# Substitutions in a helical minibinder against KdsC

The site on KdsC posed a problem of mixed chemistry: acidic and basic side chains lay among small and nonpolar residues, spread over helices, loops and a stretch of strand. A binder had to fit this uneven surface while offering partners to the polar groups it covered. KdsC is the 3-deoxy-D-manno-octulosonate 8-phosphate phosphatase of Gammaproteobacteria, and the binder was a 70-residue minibinder. All structures and changes in binding described here were computed, and none was measured at the bench.

Target sequence: MSTDELSHRLAAVQLAAFDIDGVFTDGRFYLSDAGVESKAFCTLDGYGIRRALDAGIAVAVISGRQSRAVEIRMAELGVQHVYLGCKDKVAVFETLLAQLKLQASQCAYTGDDVPDLPLLRRAGIAIAVANAHPQVVAECDFVTQWRGGYGAVRDVCDRLLAARDQPAPA

Starting binder: DRLLEQIISRARRLLAAIRRLEKARRRLRSSNGSSGEARRELREAEHEVWKHRRRLIRLLVEYVAQQAQQ

Predicted structure:
């Protein structure tokens, strides 16, 4: 079998980390005059996250933006590693790797925009959503088939799980 | 050219990763192959080489495609 080296590397992933805006969402949010933020999440992503968690893949979200909606959604899905309002996403990621006793090669990160580049460069597997900035795409290992807010996170989860079902020869 | 700068930067990182892989191989030989930490370091170094090589190839493909459009 001509097994893609990427597939072998995906099978080793034990932590799937995601940006929120532009990844779980389409990058838009509503902000009222009272400062109340709302976001639209995709139900396909929710199912994908639950399946990944059930398979023993740790899930994290790392966002530069504070959001009560994200807190609620992540709690619904059972995501334990939720980091919002981050000024230094790479520092958060390094702390999380140390906490989980993982190497970067065991982590996939999914992003959409230039501020994600430092973390995408640090992660063992760098993933761009279909709507990602071209500079992000150039630095990533693959691009999701669906855009953020429309199943991109589900695509990542499905690919991680599929890779675990295709054990490498040797 | 911004894409050429990305290519140069990625090539430097690949070279550094290759040097780290060579160092990890020497360390594993010194441990006679028995150190779990040395084996983990070797696997990480191999991953880093794969990562930077793959990303460099993608940048080169994009560069060629960009030039064909001009």
């Amino acid at each position: 079998m001509s097994t893609d080296e990427l597939s072998h590397r995906l099978a080793a992933v034990q932590l799937a980390a995601f940006d929120i805006d532009g990844v779980f969402t389409d990058g838009r949010f509503y902000l009222s005059d009272a400062g109340v933020e709302s976001k639209a999440f995709c139900t396909l992503d929710g199912y994908g996250i639950r399946r990944a968690l059930d398979a023993g893949i740790a899930v994290a979200v790392i966002s530069g933006r504070q959001s009560r909606a994200v807190e609620i959604r992540m709690a619904e899905l059972g995501v334990q590693h939720v980091y919002l309002g981050c000024k230094d996403k790479v520092a958060v990621f390094e702390t999380l790797l140390a906490q989980l006793k993982l190497q970067a090669s065991q982590c996939a990160y999914t992003g959409d925009d230039v501020p994600d580049l430092p973390l995408l460069r640090r992660a063992g597997i760098a993933i761009a959503v279909a709507n990602a900035h071209p500079q992000v795409v150039a630095e990533c290992d693959f691009v999701t088939q669906w855009r953020g807010g429309y199943g991109a996170v589900r695509d990542v989860c499905d690919r991680l799980l599929a890779a675990r079902d295709q054990p490498a020869p040797a | 050219d911004r894409l050429l700068e990305q290519i140069i930067s990625r090539a430097r990182r690949l070279l550094a990763a290759i040097r780290r892989l060579e160092k990890a191989r020497r360390r594993l030989r010194s441990s006679n192959g028995s150190s779990g930490e040395a084996r983990r370091e070797l696997r990480e170094a191999e991953h880093e080489v794969w990562k930077h090589r793959r990303r460099l190839i993608r940048l080169l493909v994009e560069y060629v495609a960009q030039q064909a459009q001009q």

The binder's second helix made most of the initial contacts, with the first helix lying beside the target's Arg121, Gln135 and Glu139. Each mutant was built on the current lead, at first the starting design, and compared with it.

## R2Q

R2Q was predicted to be harmless. Binder Arg2, in the first helix, had rested against target Gln135, which the shorter, neutral glutamine only grazed. That contact apparently mattered little, and the lead stayed unchanged.

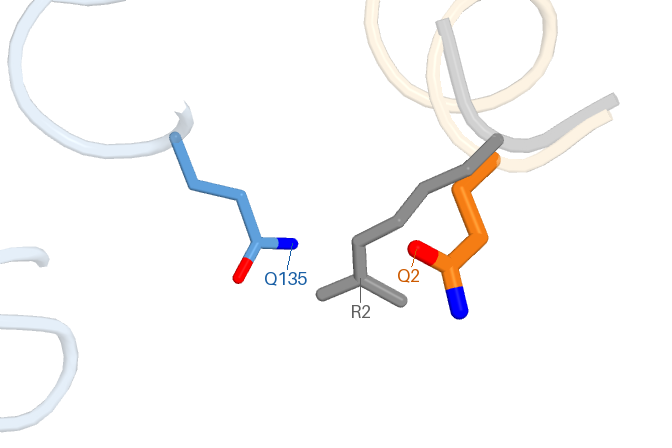
R2Q beside target Gln135, with the old side chain in gray, the new one in orange and target residues in blue. Only one of the repeated predictions is pictured each time, with dashes for its possible hydrogen bonds; only those that persist from model to model count as bonds in the text.

## Q6W+E62M

The pair Q6W+E62M was predicted to be helpful, and this mutant became the current lead. Binder Gln6 had only brushed target Gln135 and Glu139, whereas Trp6 packed against Gln135 and Ala138. On the second helix, Met62 also settled onto Ala138, which Glu62 had hardly reached. Nonpolar side chains plausibly covered the alanine's methyl group better, though neither substitution was tested alone.

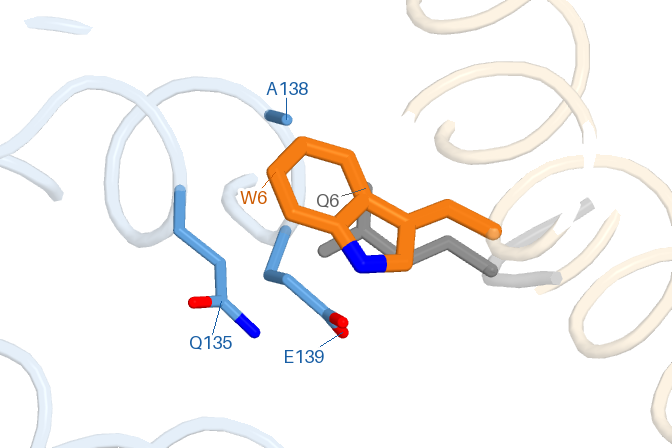
Q6W with target Gln135, Ala138 and Glu139.

## E44K+R54K

Together, E44K+R54K were predicted to be severely harmful and were discarded. Binder Glu44 had lain against target Gln103 and hydrogen-bonded to Ser105. Binder Arg54 had packed on target Leu6 and Asp141, bonding to the latter's backbone. The mutant could not be placed reliably, so the charge reversal and the loss of the guanidinium group could not be judged separately.

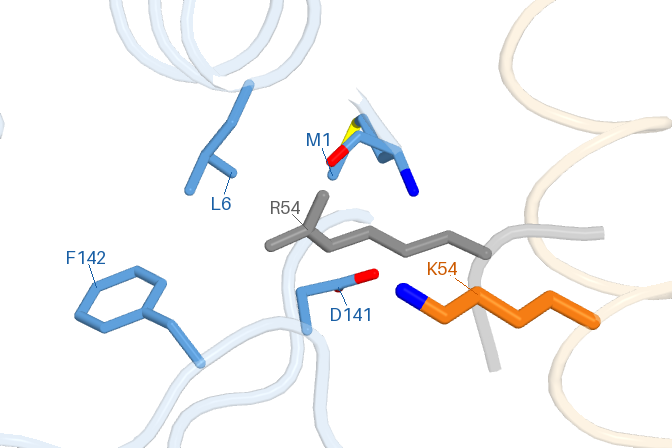
R54K with target Met1, Leu6, Asp141 and Phe142.

## R13L

R13L was predicted to make no real difference and was not kept. Binder Arg13, in the first helix, had sat near the like-charged target Arg121. Leucine removed that possible repulsion but found no lasting contact.

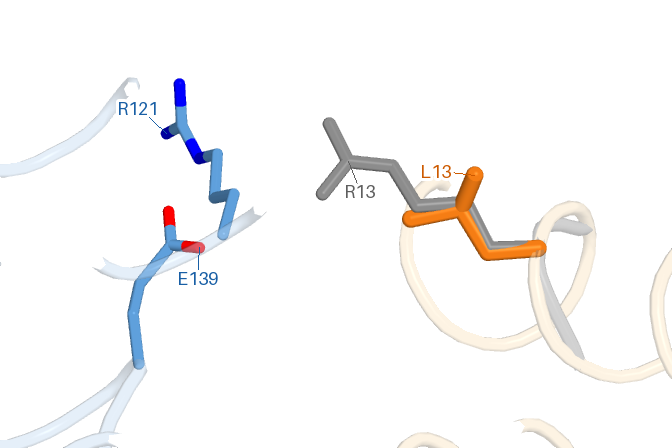
R13L near target Arg121 and Glu139.

## R13K

Lysine at the same position was predicted to be harmless too, and the current lead stood. It kept a positive charge near target Arg121. Since retaining and removing the charge gave similar outcomes, any repulsion was probably weak.

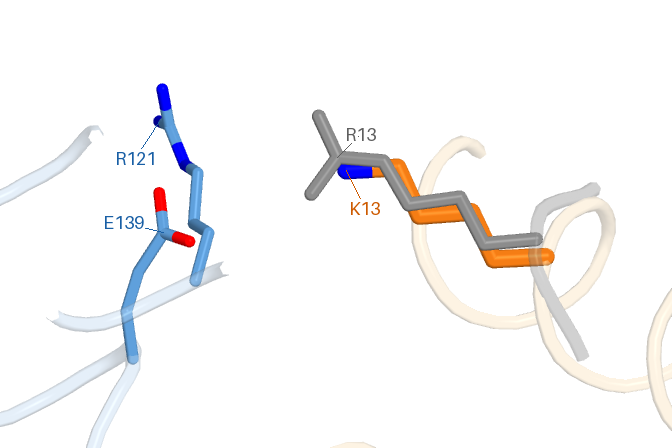
R13K near target Arg121 and Glu139.

## K51W

For K51W, the predicted effect was very harmful, and the mutant was dropped. Binder Lys51, midway along the second helix, had donated a hydrogen bond to the backbone of target Arg121. With tryptophan, no dependable binding pose emerged. A bulky, rigid ring probably could not reach a carbonyl that suited a slender, flexible amine.

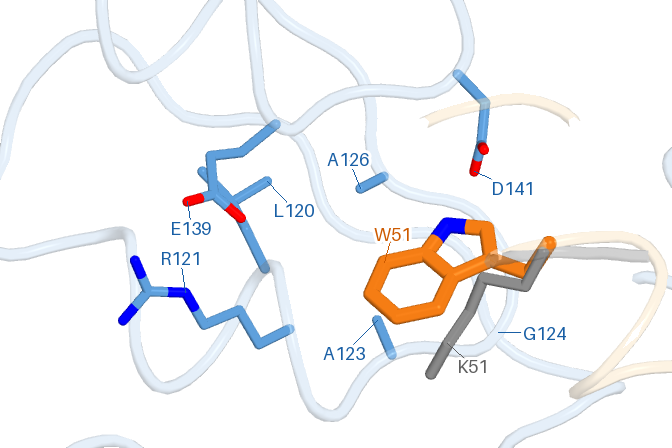
K51W, laid onto the earlier design's pose, with target Leu120, Arg121, Ala123 and Gly124.

## L59M

L59M was predicted to be helpful and joined the current lead. Binder Leu59 had packed on target Ala138; methionine kept that contact and extended to Glu139. Binder Arg55 also gained packing against target Asp141. The longer, unbranched side chain may have followed the surface more closely.

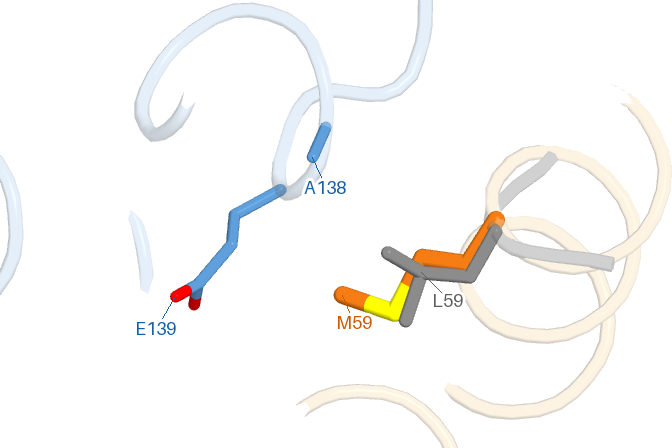
L59M against target Ala138 and Glu139.

## E44Q

The prediction for E44Q was harmful, so Glu44 stayed. This binder glutamate had packed on target Gln103 and hydrogen-bonded to both the side chain and backbone of Ser105. Glutamine scarcely touched either residue, and a new contact between binder Met62 and target Val137 did not compensate. With size nearly unchanged, the loss pointed to the carboxylate as the better hydrogen-bond acceptor.

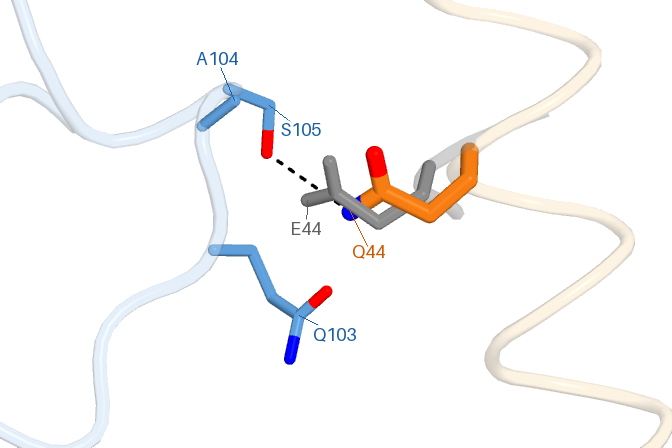
E44Q with target Gln103, Ala104 and Ser105.

## R13Y

R13Y was predicted to be neutral and was set aside. Tyrosine ended the charge pairing with target Arg121 but, like leucine, formed no stable contact. Binder position 13 appeared indifferent to the chemistries tried.

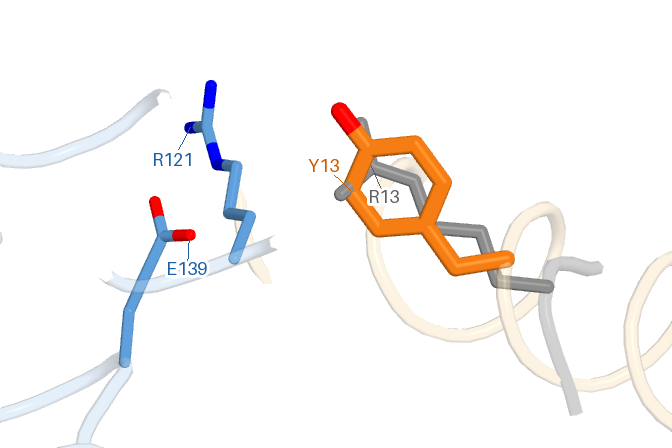
R13Y near target Arg121 and Glu139.

## R10Y+K51L

Combining R10Y+K51L was predicted to be strongly harmful, and neither was retained. Binder Arg10 had formed a salt bridge with target Glu139 while lying near Arg121. Binder Lys51 had bonded to the Arg121 backbone and rested on Gly124. The mutant had no convincing pose. Leucine's side chain cannot donate a hydrogen bond, but the lost salt bridge could also have contributed.

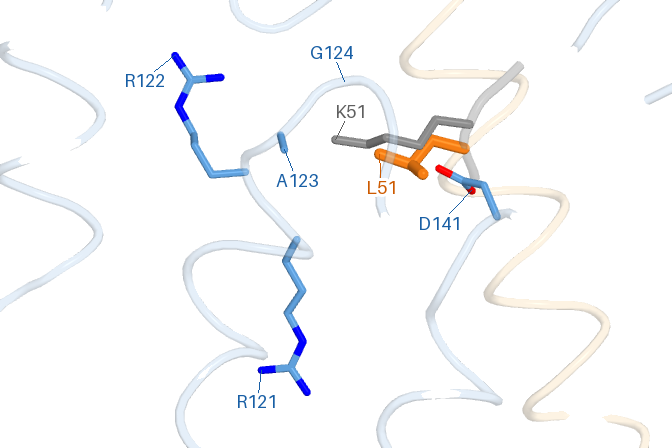
K51L with target Arg121, Arg122, Ala123 and Gly124.

## K51E+R55A

K51E+R55A was rejected, having been predicted to be highly harmful. Besides the contacts of binder Lys51, it gave up those of Arg55, which had bonded to the backbone of target Leu120, packed on Glu139 and Asp141, and formed a salt bridge with Asp141. The placement became uncertain. Removing donors and adding an acid near carbonyl oxygens was a likely cause, although the blame could not be divided.

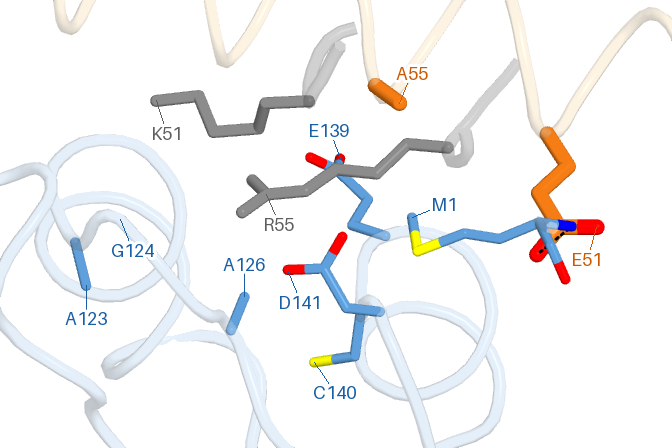
K51E+R55A with target Ala123, Gly124, Glu139 and Asp141.

## H47D

H47D was predicted to be very harmful, and histidine was kept. Binder His47 had packed on target Arg9, Ser105 and Gly124 and bonded to the Gly124 backbone. Aspartate left Gly124 but gained a salt bridge with Arg9 and a hydrogen bond to Ser105, while binder Glu44 lost its bond to that serine. The neighboring carboxylates may have competed for one partner, outweighing the new salt bridge.

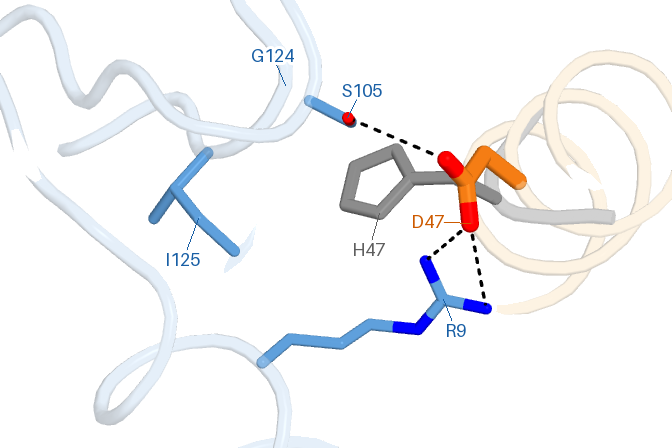
H47D with target Arg9, Ser105, Gly124 and Ile125.

## R58A+M59F

The double substitution R58A+M59F was predicted to be severely harmful and went no further. Binder Arg58 had bonded to the backbones of target Val137 and Cys140 and packed on Cys140 and Asp141. Binder Met59 had covered target Ala138 and Glu139. With no trustworthy pose, this mutant alone could not distinguish lost hydrogen bonds from a poorly fitting ring.

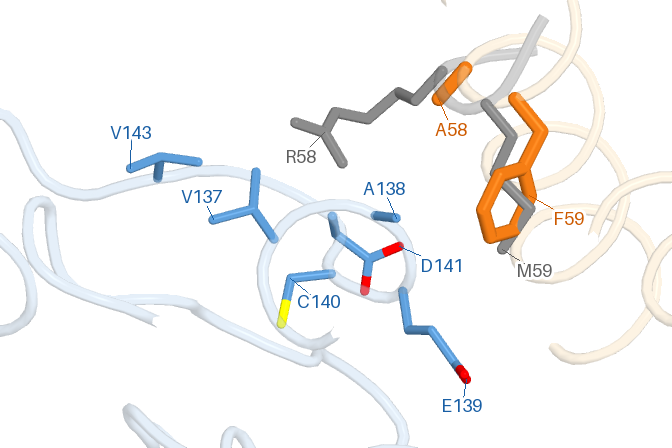
R58A+M59F with target Val137, Ala138, Glu139, Cys140 and Asp141.

## R58A

On its own, R58A was also predicted to be severely harmful and was discarded. The pose was again unreliable once alanine replaced the group that had reached the backbones of target Val137 and Cys140. Binder Arg58 probably anchored the complex where a target helix ended in free carbonyls. Its removal sufficed to explain the previous result, leaving the effect of M59F unknown.

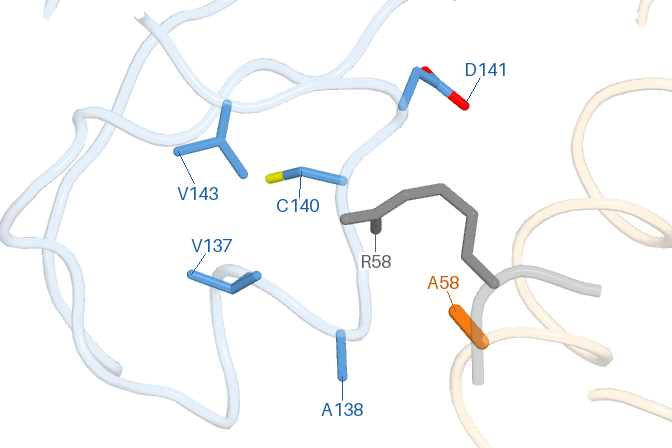
R58A with target Val137, Ala138, Cys140 and Asp141.

## E44R

Reversing the charge with E44R was predicted to be strongly harmful, so the current lead remained. Arginine lost the hydrogen bonds to target Ser105 and only skimmed Gln103. Elsewhere, binder Arg55 traded packing on target Asp141 for a bond to the Glu139 backbone, and binder Met62 reached target Val137. As with glutamine, the result suggested that Ser105 needed a good acceptor, which arginine could not supply.

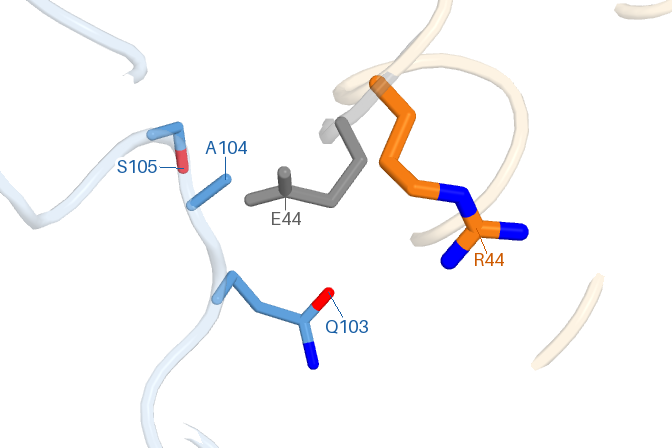
E44R with target Gln103, Ala104 and Ser105.

## W50A

W50A was predicted to be greatly helpful and became the current lead. Binder Trp50 had packed on target Glu5, Leu6, Arg9 and Ile125, whereas alanine touched only Glu5. Binder Arg10 and Lys51 gained bonds to the backbones of target Glu139 and Arg122, respectively, and binder Arg13 packed on target Arg121. Meanwhile, binder His47 lost its hold on target Gly124, and binder Arg54 its bond to the Asp141 backbone. These exchanges did not clearly explain so large a gain, but removing the ring may have let the helix seat better.

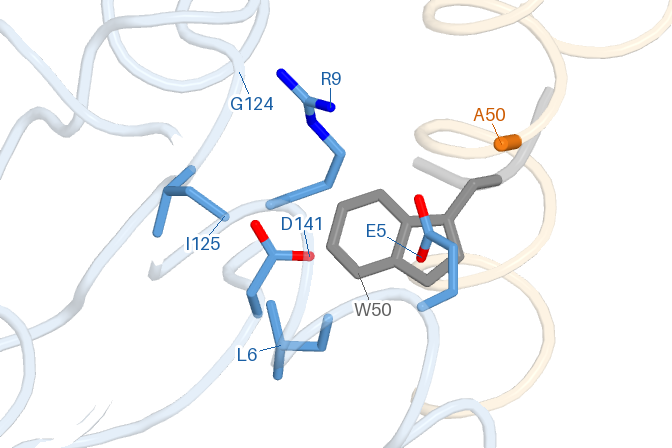
W50A with target Glu5, Leu6, Arg9 and Ile125.

## The resulting design and the target's preferences

The best design carried Q6W, W50A, L59M and E62M. Its modelled interface was confident, and it was predicted to be far better than the start.

Final binder: DRLLEWIISRARRLLAAIRRLEKARRRLRSSNGSSGEARRELREAEHEVAKHRRRLIRMLVMYVAQQAQQ

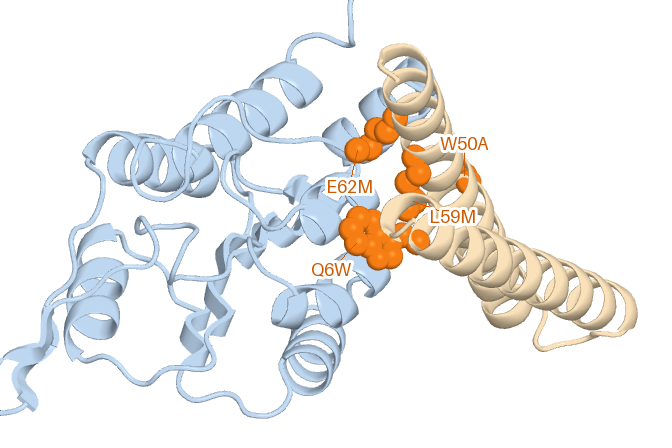
The whole final complex, with the target in pale blue, the binder in pale orange and side chains that differ from the start as orange spheres.

The predictions favored long, positively charged donors along the binder's second helix, facing the target backbone at Leu120 to Gly124 and Val137 to Cys140, and the carboxylate of Asp141. Single substitutions supported binder Lys51 and Arg58. The case for Arg54, Arg55 and the first helix's Arg10 rested on their contacts and on paired substitutions.

Around that core, the predictions favored glutamate at binder position 44 for target Ser105, histidine over aspartate at 47, and a small side chain at 50. Target Ala138 suited nonpolar cover from binder Met59 and the jointly introduced Trp6 and Met62. Binder positions 2 and 13 tolerated what was tried. The predictions argued against removing the acid at 44, adding another at 47, placing a large ring at 50 or 51, and truncating Arg58.